The binder covers a patch of a bacterial DUF3108 domain-containing protein where an exposed strand edge lies beside several loops. Prolines, methionines and a phenylalanine provide a nonpolar surface, with acidic and basic side chains scattered around it. The binder, an 86-residue miniprotein, lays its fourth helix across this patch and pairs a short strand with the target's edge. Every structure and binding outcome here is a computational prediction, and none comes from an experiment.

Target sequence: MPYRSIRGRIRYSSHEPERFGEERGREYFSITQQADGTDVLQAHCEIDDAPSVTRDIVQALRHSDSAPLDCSVRLTVGDKFEGTGWFRFTDKLAECETFNQRDGRITQRMELEAPVQWMQCHPIAGDGLLMRLYDLSQGPGKQHFPNMMLSSPDHRGATGPMLFKMGFSLVYVGETEITVEAGTFHARHFQVTDTAADLPEEHPPYNVWVTADDDYILLRAEVGGYMQTHYELAELDYFAAQDGKTEASKPAVETPA

Starting binder, which is the first baseline: MDFEDFLDIIREAAKDKDFTEEELKEIAKIYYDMYKNGKFSKAGLEKLKKLGLDMSEDELIQLFYVLLQRRLYPNMEFYSESPRYR

## Mutant 1: Y35E, F40L, Y65F and N75G

Together, Y35E, F40L, Y65F and N75G are predicted to weaken binding, so the baseline stays. Binder Phe65 keeps the tyrosine's contacts with target Pro153, Phe164 and Leu199 but loses Pro200. Glu35 puts a charge against the nonpolar Leu199 and Pro200, Gly75 gives up most of the packing on target Met110, and position 40 stays off the interface. The binder's Lys36 also loses its salt bridge to target Glu201. No single replacement can be blamed.

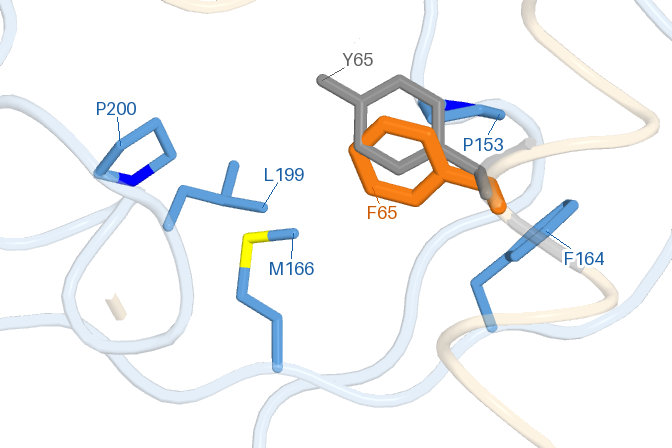
Y65F near target Pro153, Phe164, Leu199 and Pro200, with the old side chain in gray, the new one in orange and target residues in blue. The close-ups each come from a single predicted structure, whose polar contacts are dashed; only those that persist from model to model count as bonds in the text.

## Mutant 2: D58E and R84I

With D58E and R84I, predicted affinity increases, and this mutant becomes the baseline. The binder's Arg84 formed a salt bridge with target Asp103 but also sat near the like-charged Arg102. Ile84 does neither, and relief from that repulsion may help. Glu58, like the aspartate before it, lies close to target Asp154, and it loses the packing on Thr159. Either replacement could account for the gain.

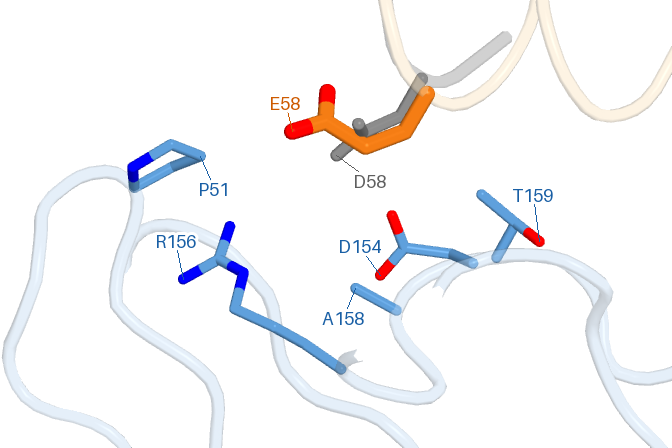
D58E beside target Asp154, Arg156 and Thr159.

## Mutant 3: F64Y

F64Y leaves predicted binding essentially unchanged and is not kept. Phe64, in the binder's fourth helix, rests on target Pro200, whereas the tyrosine only brushes Asp198 and Leu199. The added hydroxyl finds no partner on the target, and the Pro200 contact seems dispensable here.

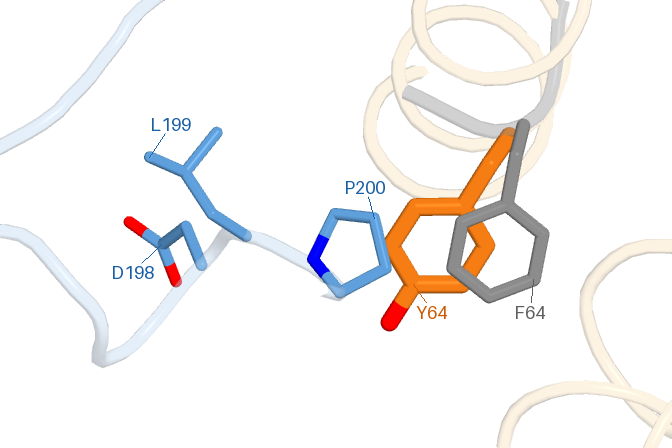
F64Y next to target Asp198, Leu199 and Pro200.

## Mutant 4: L72R

L72R is predicted to strengthen binding and joins the baseline. Leu72, at the end of the binder's fourth helix, hardly reaches target Asp198. Arginine is longer and positively charged, and it forms a salt bridge with that carboxylate, the likely source of the gain. The binder's Met1 and Ile9 also settle against the same loop.

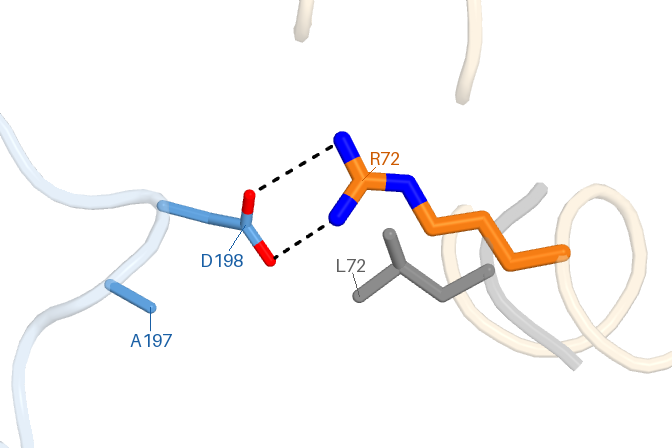
L72R with target Ala197 and Asp198.

## Mutant 5: Y65F

On its own, Y65F makes no appreciable difference to predicted affinity, and the baseline keeps its tyrosine. Both rings sit on target Pro153 and Phe164, and phenylalanine adds Leu199 and Pro200, while the binder's Met1 and Ile9 lose contacts with that loop. The hydroxyl appears unnecessary, which suggests that the other replacements were involved in the decline of mutant 1.

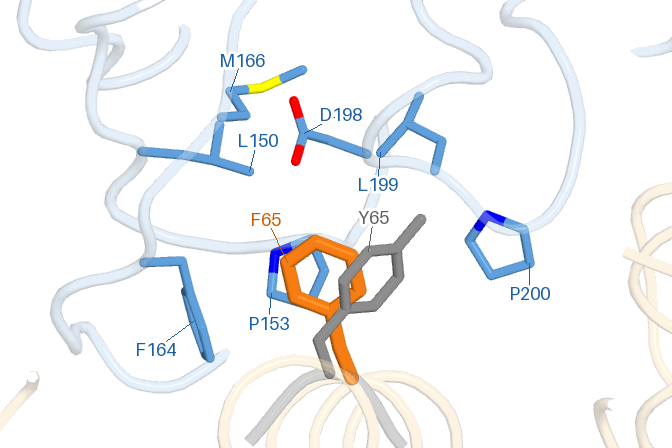
Y65F among target Pro153, Phe164, Leu199 and Pro200.

## Mutant 6: E77A

E77A is predicted to diminish binding sharply and is discarded. Position 77 lies in the binder's strand, and alanine preserves its backbone hydrogen bond with target Arg109, so the contacts do not explain the drop. Glu77 does form a salt bridge with Arg109 in the starting model, though not in the current baseline, and a looser charge attraction may still matter.

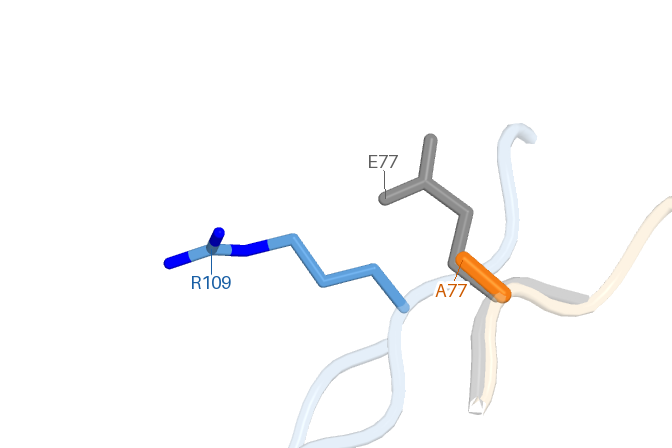
E77A opposite target Arg109.

## Mutant 7: E58H and Q62I

Predicted affinity decreases greatly with E58H and Q62I, and neither is retained. In the current baseline, the binder's Glu58 forms a salt bridge with target Arg156, which histidine loses. Binder Gln62 hydrogen-bonds to target Thr159 and the Gly160 backbone while lying against Pro153, Thr159, Met162 and Phe164. Isoleucine cannot make those bonds and reaches only Pro153 and Thr159. Both losses are plausible causes.

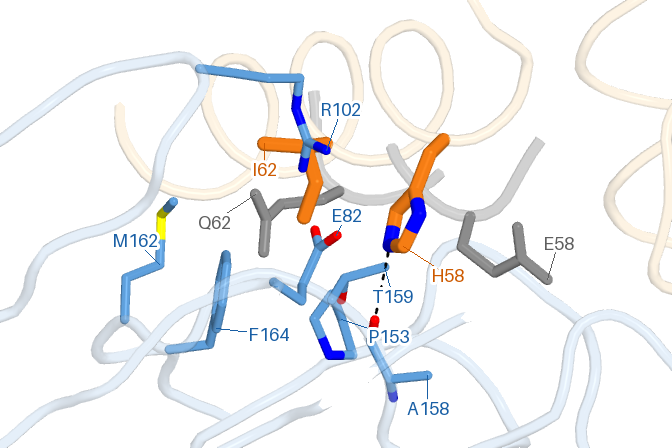
Q62I and E58H near target Glu82, Pro153, Thr159, Met162 and Phe164.

## Mutant 8: E81G and S82K

The pair E81G and S82K is predicted to weaken binding severely, leaving the baseline in place. Ser82, in the binder's tail, hydrogen-bonds to target Asp103. Lysine abandons that bond and grazes the like-charged Arg105. Gly81 gains a backbone hydrogen bond with Arg105, but removing the glutamate makes the tail more flexible and more positive, which may suit this arginine-bearing region poorly.

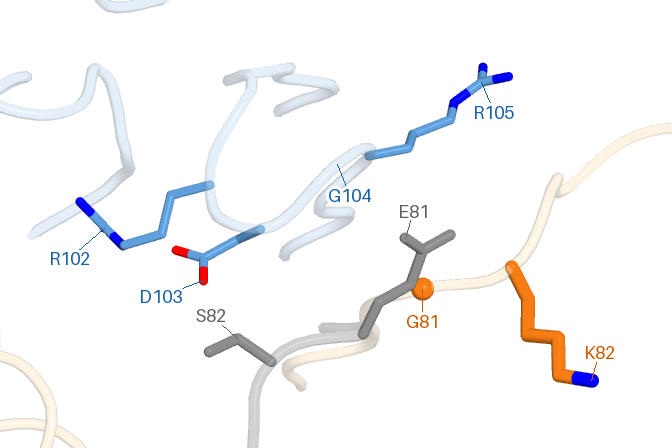
E81G and S82K alongside target Arg102, Asp103 and Arg105.

## Mutant 9: I9L and F64Q

I9L with F64Q brings a large decrease in predicted affinity, so both are dropped. In the binder's first helix, Leu9 loses the isoleucine's contact with target Asp198. Gln64 lies against target Pro200, where the baseline's phenylalanine only skims the neighboring residues. These small shifts hardly explain the outcome, and the replacements may instead disturb packing between the binder's own helices.

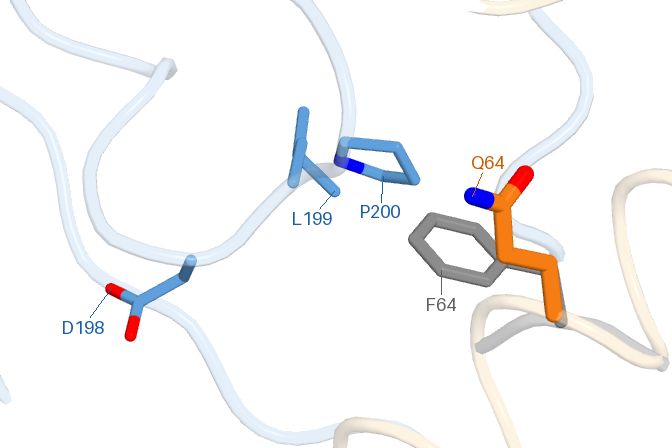
F64Q beside target Asp198, Leu199 and Pro200.

## Mutant 10: Y65I, Y73E, M76W and Y85N

Combining Y65I, Y73E, M76W and Y85N is predicted to diminish binding greatly, and the baseline stands. Binder Ile65 still meets target Pro153 and Phe164, and Glu73 gains a salt bridge with Lys165. Trp76 spreads from target Met110 onto Gln108, Leu163, Phe164 and Lys165. Asn85, however, loses the tyrosine's hydrogen bond to Asp103 and its packing on Met162. New contacts evidently need not mean a better design, and removing three tyrosine rings may cost more than they return.

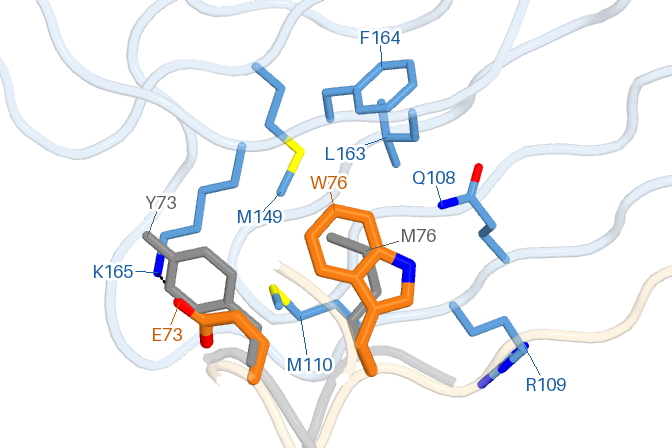
M76W and Y73E around target Gln108, Met110, Leu163, Phe164 and Lys165.

## Mutant 11: R72K and I84L

R72K and I84L leave predicted affinity about level and are not adopted. The binder's Lys72 preserves the salt bridge with target Asp198 and adds a hydrogen bond to the Ala197 backbone. Leu84, like isoleucine, makes only glancing contact. Positive charge seems to be what position 72 needs, from either side chain.

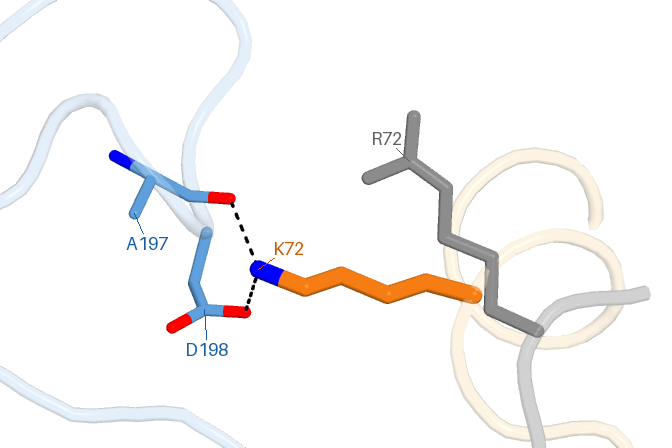
R72K with target Ala197 and Asp198.

## Mutant 12: F6K, N37V, G38S and M76Q

The set F6K, N37V, G38S and M76Q is predicted to weaken binding drastically and is set aside. Binder Lys6 loses the phenylalanine's packing on target Pro200, and Gln76 offers Met110 a more polar neighbor than methionine. Val37 no longer grazes target Tyr226, while Ser38 gains contact with it and a hydrogen bond to Glu201. Lost nonpolar packing could be responsible, as could strain from replacing a loop glycine.

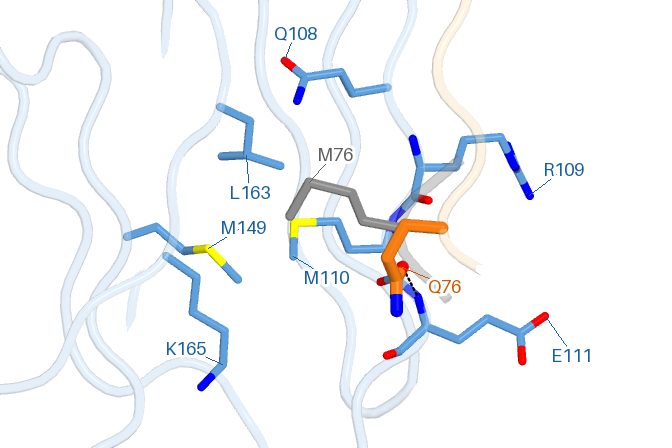
M76Q near target Gln108, Met110 and Leu163.

## Mutant 13: M55L, Y65F, F78I and I84L

M55L, Y65F, F78I and I84L are together predicted to boost binding, and all four enter the baseline. Binder Phe65 extends its packing from target Pro153 and Phe164 to Leu150 and Leu199. Leu55 stays on target Arg102, Ile78 keeps Gln108 but loses Ile106, and Leu84 remains peripheral. The binder's Arg72 also gains a hydrogen bond to the Ala197 backbone. Since Y65F and I84L appeared in earlier neutral mutants, the gain may come from M55L, from F78I, which suits a strand, or from the combination.

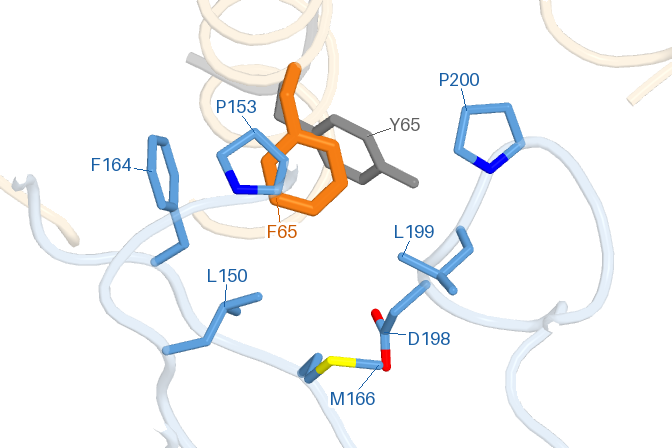
Y65F surrounded by target Leu150, Pro153, Phe164 and Leu199.

## Mutant 14: Y73L

Predicted affinity decreases with Y73L, so the tyrosine stays. Tyr73, just past the binder's fourth helix, lies against target Lys165 and Asp198 and hydrogen-bonds to the aspartate. Leucine keeps only the Lys165 contact, probably because it lacks both the reach and the hydroxyl.

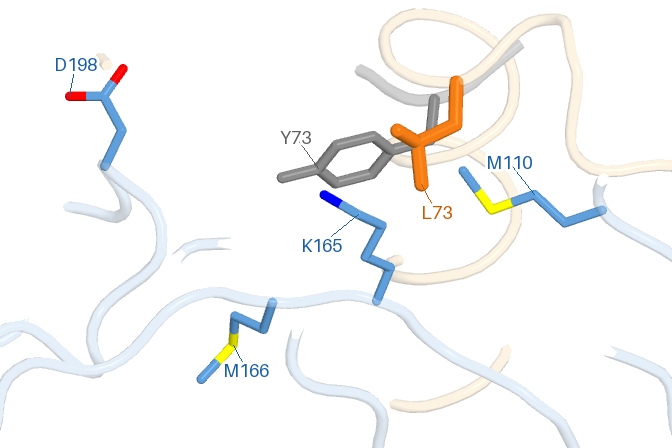
Y73L near target Lys165 and Asp198.

## The final design

Mutant 13 is the best overall, carrying M55L, D58E, Y65F, L72R, F78I and R84L relative to the start. Its predicted binding is far stronger than the starting binder's, and its interface is modelled with confidence.

Final binder: MDFEDFLDIIREAAKDKDFTEEELKEIAKIYYDMYKNGKFSKAGLEKLKKLGLDLSEEELIQLFFVLLQRRRYPNMEIYSESPLYR

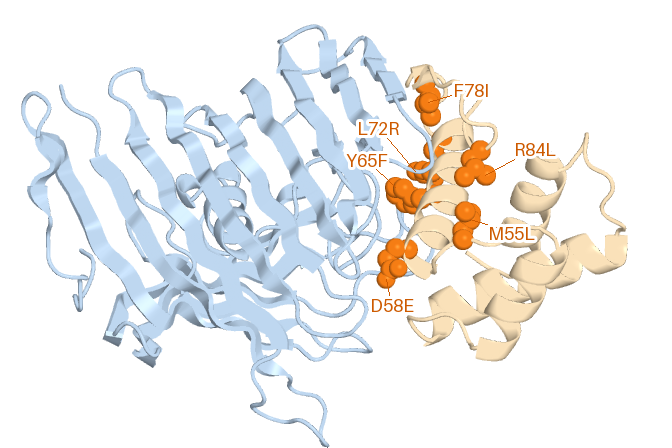
The final complex, with the target in pale blue, the binder in pale orange and side chains that differ from the start as orange spheres.

## What the predictions favor

At the center, the predictions favor an aromatic ring at binder position 65 over target Pro153 and Phe164, with Val66 beside it and Phe6, Tyr35 and Leu68 around target Pro200. Target Asp198 is best served by a positive side chain at 72 and a hydrogen-bonding tyrosine at 73. Along the strand edge, backbone pairing with target Thr107 and Arg109 persists, and glutamate is strongly preferred to alanine at 77.

The evidence elsewhere comes from combined replacements and is less certain. It favors Glu58 near target Arg156, Gln62 bonding to Thr159, Met76 on Met110, Ser82 and Tyr85 by Asp103, and an uncharged aliphatic residue at 84. It argues against adding positive charge near target Arg102 and Arg105, stripping aromatic rings from binder positions 6 and 64, or trading hydrogen-bonding side chains for purely nonpolar ones.